Q: The target is a DRTGG domain-containing protein from a Spirochaetaceae bacterium: MTVEEIVKIVNGSIVTSTDISHNHAVSYGFASDLMSDVLTVTADQVLLITGLSNAQTVRTAMMSDIHVVLFGRNKKVTAEMRSLAEQNEIVLLSTAYSVFRAAGELYRAGLKPIF

The starting antibody Fv, numbered sequentially along each chain (H: heavy, L: light, no prefix for the target), is: VH: DVQLQESGPSLVKPSQTLSLTCSVTGDSISKHFWSWIRKFPGNRLEYMGYVTRSGNQFYNPSLKSRISITRDTSKNQYYLDLNSVTTEDTATYYCANIVRGYWGQGTLVTVSA VL: DIVLTQSPATLSVTPGNSVSLSCRASQSIQDLLHWYQQKSHESPRLLIKAGSIQASGIPSRFSGSGSGTDFTLSINSVETEDFGMYFCQQAFQLPLTFGGGTKLEIK

A: All structures and binding effects discussed here are computed predictions rather than measurements.

Q: The first candidate is L:L32M/L:K49N. What do the original residues touch, and how does it fare?

A: L:L32, in CDR-L1, sits against M35, S36, L39 and Q56, while framework residue L:K49 only grazes L39, T40 and T42. The candidate ranks far lower than the starting design, which stays the reference. It cannot be placed reliably on the target. The branched leucine may fit better than a flexible methionine, but either change could be responsible.

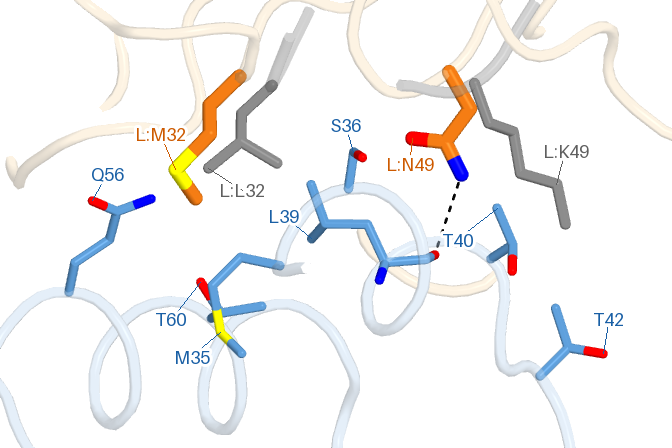
L:L32M/L:K49N near M35, S36, L39 and T40, with old side chains gray, new ones orange and target residues blue. Throughout, dashed lines are the polar contacts of just the one model drawn; the description keeps to bonds found in a majority of the models.

Q: What about L:D31T/L:A50T?

A: L:D31 hydrogen-bonds to S36, and L:A50, in CDR-L2, rests against S36 and L39. The pair is predicted to destabilize the complex greatly, and no dependable binding mode emerges. Possibly threonine is too bulky for the space alanine occupies against this helix.

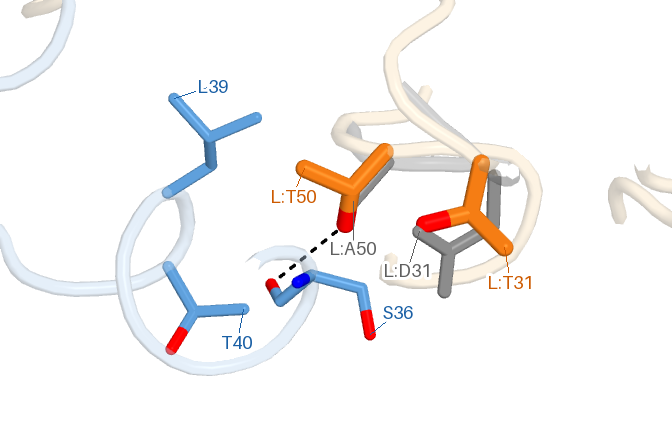
L:D31T/L:A50T beside S36, L39 and T40.

Q: And H:S54H/L:A91M?

A: H:S54, in CDR-H2, hydrogen-bonds to E89 through both backbone and side chain. L:A91, in CDR-L3, just brushes L39, Q56 and M63. The candidate ranks about level with the reference and is not kept. Histidine preserves the bonds to E89 and methionine settles against L39 and M63, suggesting that both sites have room for larger residues.

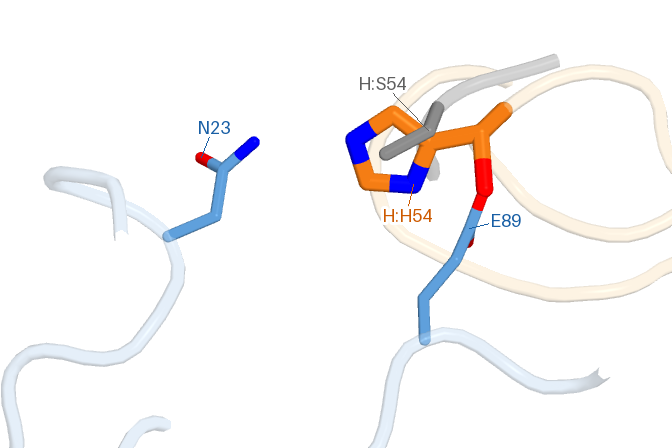
H:S54H with N23 and E89.

Q: How does H:F33Y/L:L32S do?

A: H:F33, in CDR-H1, contacts M62, and L:L32 covers the patch around M35 and L39. This candidate underperforms severely in silico, with no trustworthy placement. Small, polar serine probably leaves that greasy patch uncovered, though the tyrosine hydroxyl could also interfere.

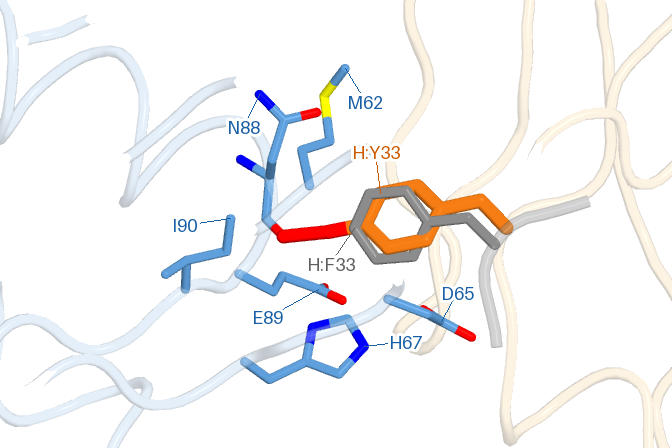
H:F33Y among M62, D65, H67 and N88.

Q: What happens with H:T52N/H:V99W?

A: H:T52 hydrogen-bonds to E89, and H:V99, in CDR-H3, lies against M63 and S64. The changes are predicted to diminish binding sharply. The bound arrangement is too uncertain to read contacts from. Tryptophan may well overfill the valine's space, although its effect is not isolated.

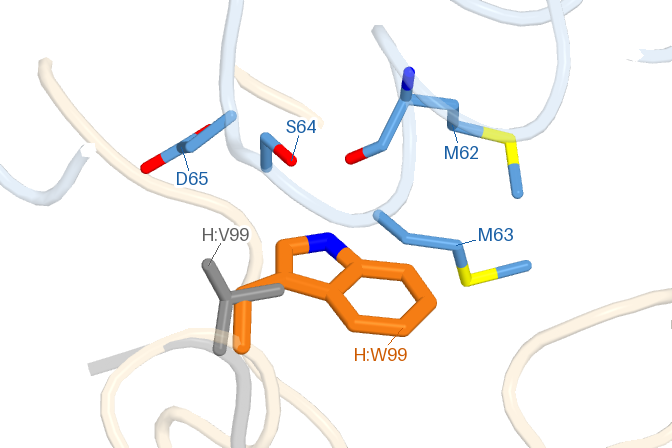
H:V99W laid onto the reference's pose, near M62, M63, S64 and D65.

Q: What does L:I53Y do?

A: L:I53, in CDR-L2, touches T40. Tyrosine ranks higher, and this candidate becomes the reference. The ring contacts S36 as well as T40, and the residue gains a hydrogen bond to D37. It likely suits this polar stretch of helix because it offers both a broad surface and a hydroxyl, which isoleucine lacks.

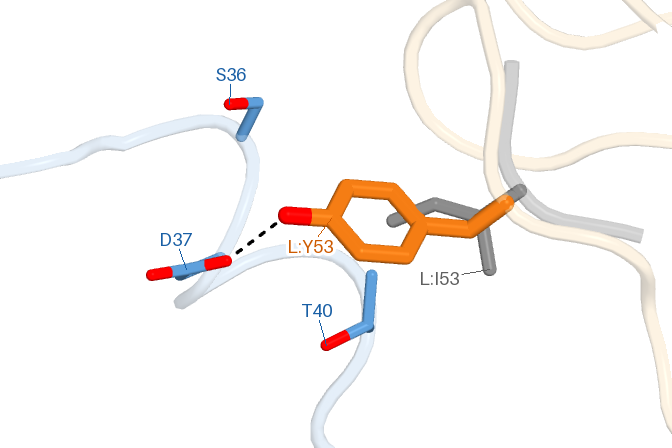
L:I53Y beside S36, D37 and T40.

Q: From there, what about H:T52S/H:N56T?

A: In the reference, both CDR-H2 residues hydrogen-bond to E89. Predicted binding is essentially unchanged, so the reference stays. H:S52 has no consistent partner and H:T56 only skims Q87, while H:R53 gains contact with N23 and a hydrogen bond to its backbone. Either that compensates, or the lost bonds contribute little.

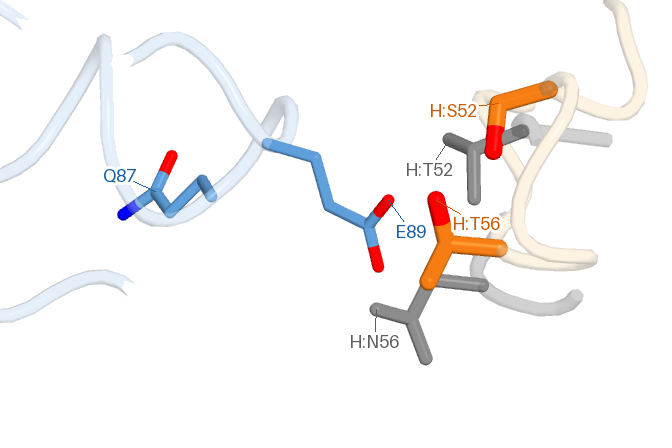
H:T52S/H:N56T with Q87 and E89.

Q: How does L:H34Y/L:F92W compare?

A: L:H34 lightly touches L39, and L:F92 leans on Q56 and hydrogen-bonds to it through its backbone. The candidate ranks far lower. Tyrosine still hardly reaches L39, and tryptophan stays against Q56 without the bond. Despite some new CDR-H2 contacts, H:V99 loses S64 and D65, and L:L94 loses M63. The larger rings may shift how the antibody sits.

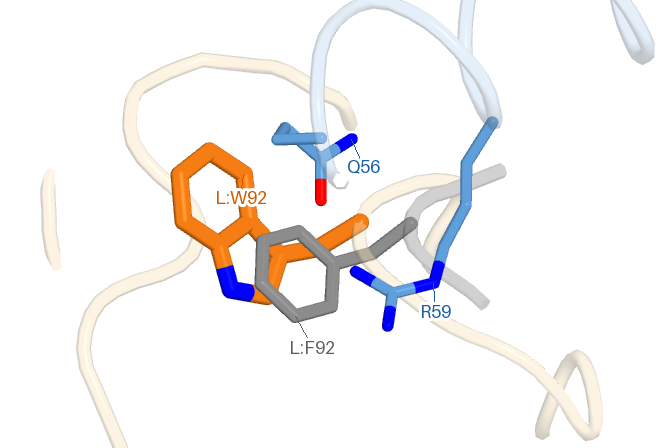
L:F92W next to Q56 and R59.

Q: What follows from H:R53D?

A: H:R53, in CDR-H2, forms a salt bridge with D65 and hydrogen-bonds to H67 and the backbone of E89. Aspartate is predicted to destabilize the complex severely, leaving no reliable pose. It is probably too short for those bonds, and it brings negative charge to an already acidic surface.

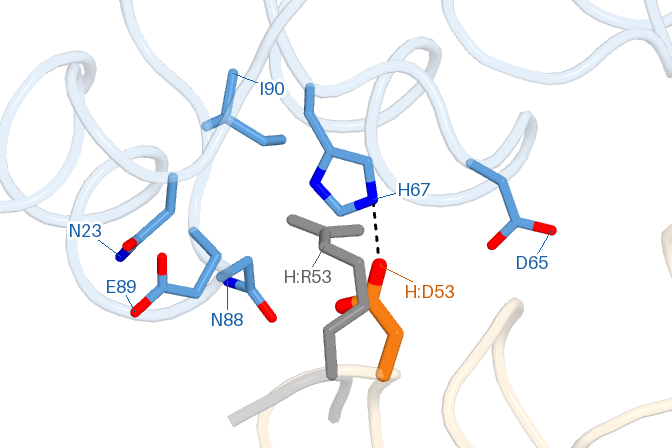
H:R53D near N23, D65, H67 and E89.

Q: And H:R100N?

A: H:R100, in CDR-H3, lies along T42, hydrogen-bonds to its backbone and makes a salt bridge with D44. The candidate underperforms by a wide margin in silico. Asparagine scarcely reaches T42 and H:V99 loses D65, although L:K49 gains a bond to the backbone of L39. Arginine's length and charge both seem to matter at this acidic loop.

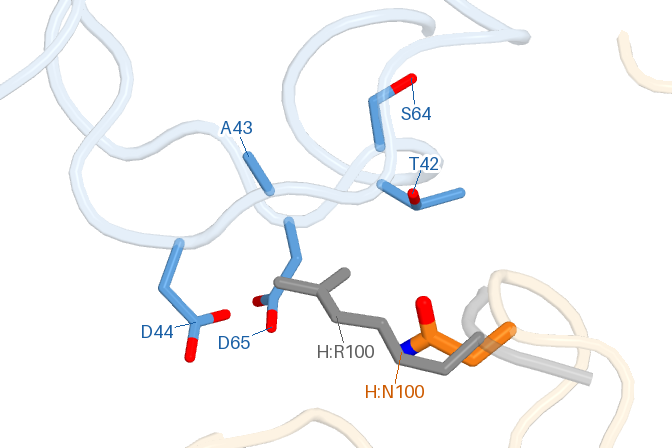
H:R100N with T42, D44 and D65.

Q: What is the effect of L:F92L?

A: L:F92 meets Q56 through nonpolar contact and its backbone hydrogen bond. Leucine ranks lower. It keeps both interactions and adds a backbone bond to R59, while H:V99 loses touch with D65. These contacts do not clearly explain the drop.

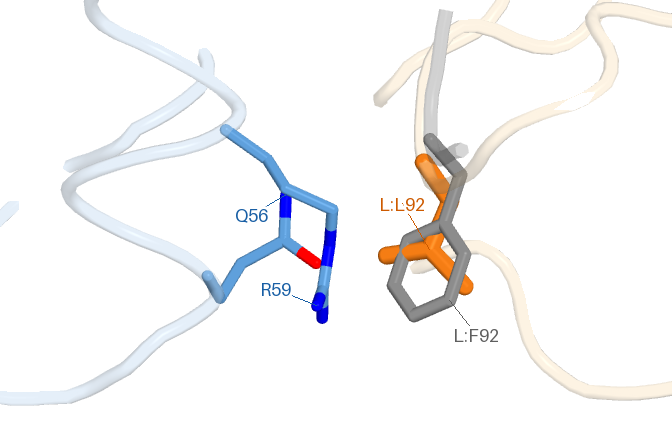
L:F92L beside Q56 and R59.

Q: Where does L:D31V land?

A: L:D31, in CDR-L1, hydrogen-bonds to S36. Valine ranks about the same and is not carried forward. It rests against S36 without the bond, and a few contacts shift elsewhere. That bond therefore looks dispensable, which hints that L:A50T was the more disruptive half of L:D31T/L:A50T.

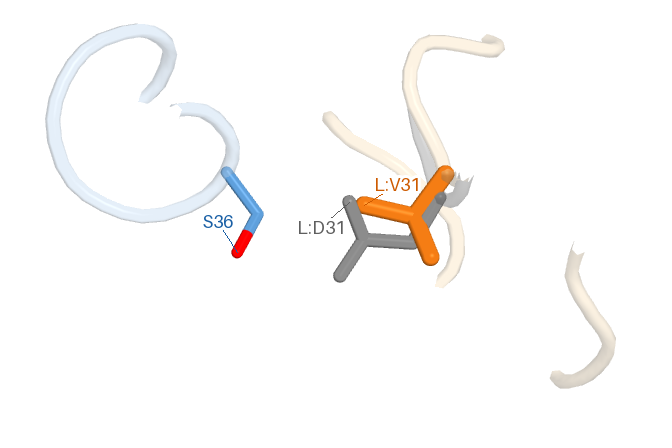
L:D31V next to S36.

Q: What about L:L32I/L:A91L?

A: Here L:L32 contacts M35, S36 and L39, and L:A91 contacts L39. The pair is predicted to diminish binding. Isoleucine retains only L39, and L:L91 merely brushes Q56 and M63, while contacts around M62 rearrange. Branching closer to the backbone may cost L:I32 its reach across the patch, but the two changes cannot be separated here.

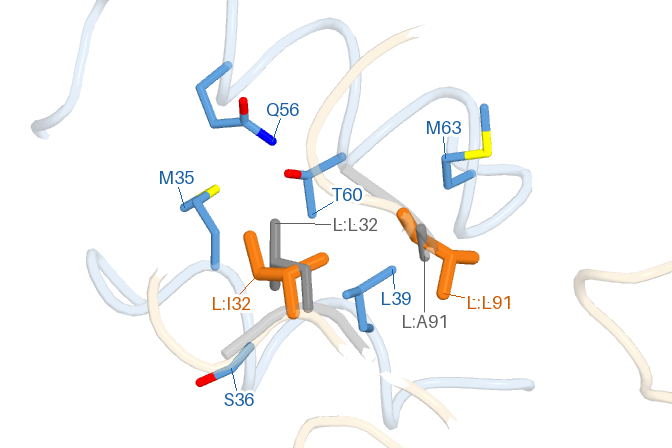
L:L32I/L:A91L among M35, S36, L39, Q56 and M63.

Q: How does H:H32R/L:Q93D fare?

A: H:H32, in CDR-H1, hydrogen-bonds to D65, and L:Q93, in CDR-L3, has only glancing contact with R59 and M63. The candidate outperforms the reference in silico and replaces it. H:R32 forms salt bridges with D44 and D65, and L:D93 forms one with R59. Each now faces an opposite charge, a plausible source of the gain, though their shares are unknown.

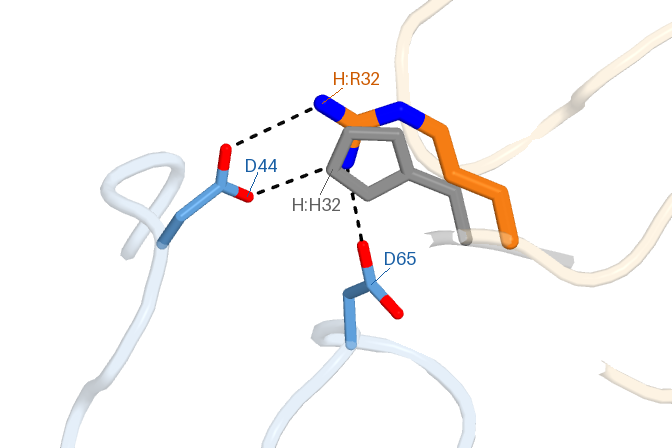
H:H32R with D44 and D65.

Q: What comes of H:S54A/L:A91L/L:L94F?

A: H:S54 hydrogen-bonds to E89, L:A91 touches L39, and L:L94, in CDR-L3, lies on M62 and M63. Together the changes are predicted to stabilize the complex, and all three enter the reference. H:A54 nestles against N88 and E89, L:L91 contacts L39, and L:F94 spans R59, M62 and M63. H:F33 gains M63 and a backbone bond to D65, while CDR-H2 gives up some hydrogen bonds to N88 and E89. Fuller nonpolar cover of the methionines may outweigh those losses, but no single change can take the credit.

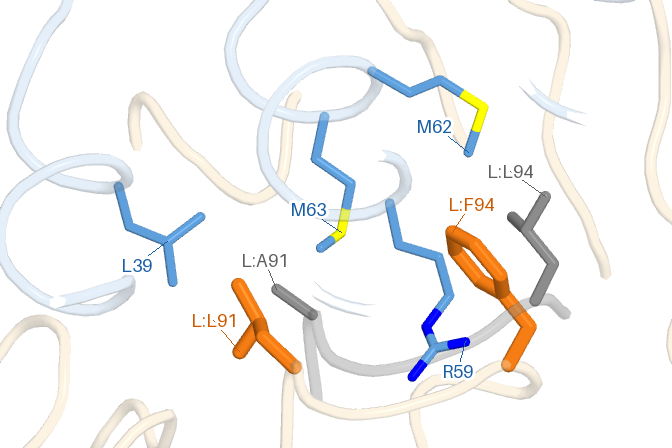
L:A91L/L:L94F near L39, R59, M62 and M63.

Q: And H:F33Y/L:D93N/L:F94I?

A: H:F33 and L:F94 both contact M62 and M63. The backbone of H:F33 also bonds to D65, and L:D93 pairs with R59. This candidate ranks far lower. Tyrosine keeps only M63, while L:N93 and L:I94 just graze R59. Losing the salt bridge along with much of the methionine cover is the likely cause. Both candidates containing H:F33Y fall steeply, but neither tests it alone.

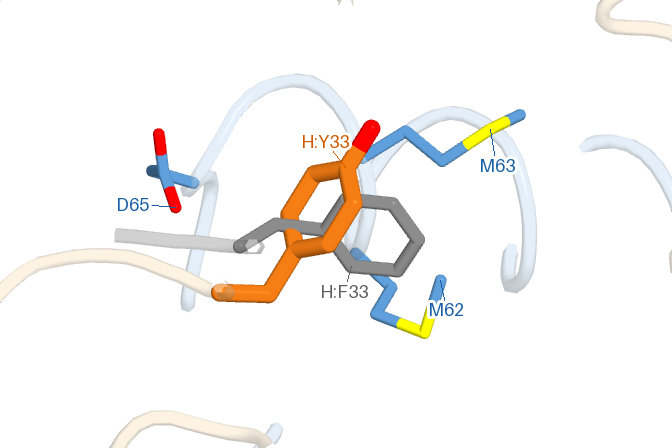
H:F33Y beside M62, M63 and D65.

Q: What does H:T52S/H:F58G give?

A: H:T52 now contacts M62 and N88 and hydrogen-bonds to the latter. H:F58, also in CDR-H2, has no lasting contact with the target. The pair is predicted to boost binding and becomes the reference. Serine keeps only the bond to N88, glycine finds no partner, and H:N56 loses its bond to the backbone of Q87, so the contacts do not explain the gain. Glycine might let the loop settle differently, but that is conjecture.

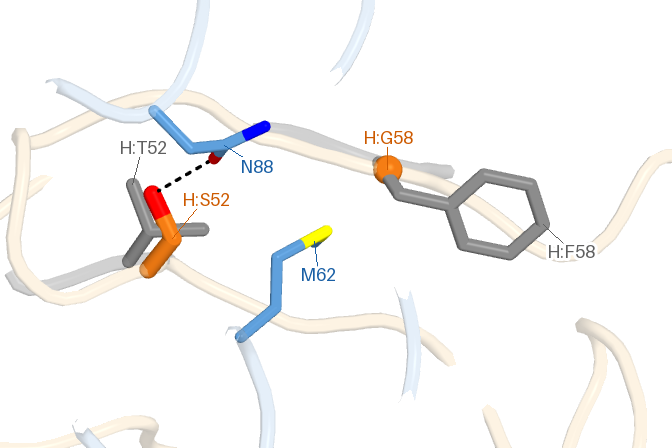
H:T52S/H:F58G with M62 and N88.

Q: Which design is best overall?

A: That last reference, which ranks far higher than the start and has a confidently predicted interface. It carries H:H32R/H:T52S/H:S54A/H:F58G and L:I53Y/L:A91L/L:Q93D/L:L94F, and its sequence is: VH: DVQLQESGPSLVKPSQTLSLTCSVTGDSISKRFWSWIRKFPGNRLEYMGYVSRAGNQGYNPSLKSRISITRDTSKNQYYLDLNSVTTEDTATYYCANIVRGYWGQGTLVTVSA VL: DIVLTQSPATLSVTPGNSVSLSCRASQSIQDLLHWYQQKSHESPRLLIKAGSYQASGIPSRFSGSGSGTDFTLSINSVETEDFGMYFCQQLFDFPLTFGGGTKLEIK

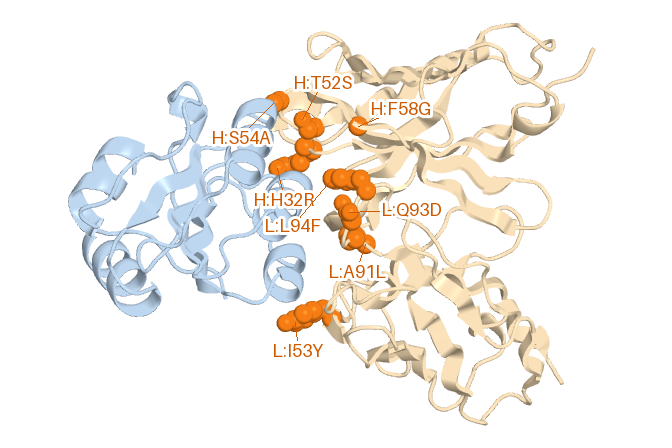
The whole final complex, with the target pale blue, the binder pale orange and side chains that differ from the start as orange spheres.

Q: What does this target want from a binder?

A: The predictions favor a nonpolar center bordered by matched charges. M35, L39, M62 and M63 are best covered by hydrophobic side chains: leucine at L:32, phenylalanine at H:33 and L:94, and compact residues at L:50 and H:99. Around them, the favored pattern is arginine at H:32, H:53 and H:100 toward the acidic region of D44 and D65, aspartate at L:93 opposite R59, tyrosine at L:53 reaching D37, and phenylalanine at L:92 against Q56. Single changes support L:Y53, L:F92, H:R53 and H:R100 directly, while the rest is inferred from combinations.

L:31, L:91 and H:54 appear more tolerant, and the CDR-H2 side-chain bonds to E89 look expendable. The predictions argue against removing or reversing the positive charges facing the acidic loops. Less directly, they also disfavor replacing the leucine at L:32, adding bulk at L:50 or H:99, and uncovering M62 and M63.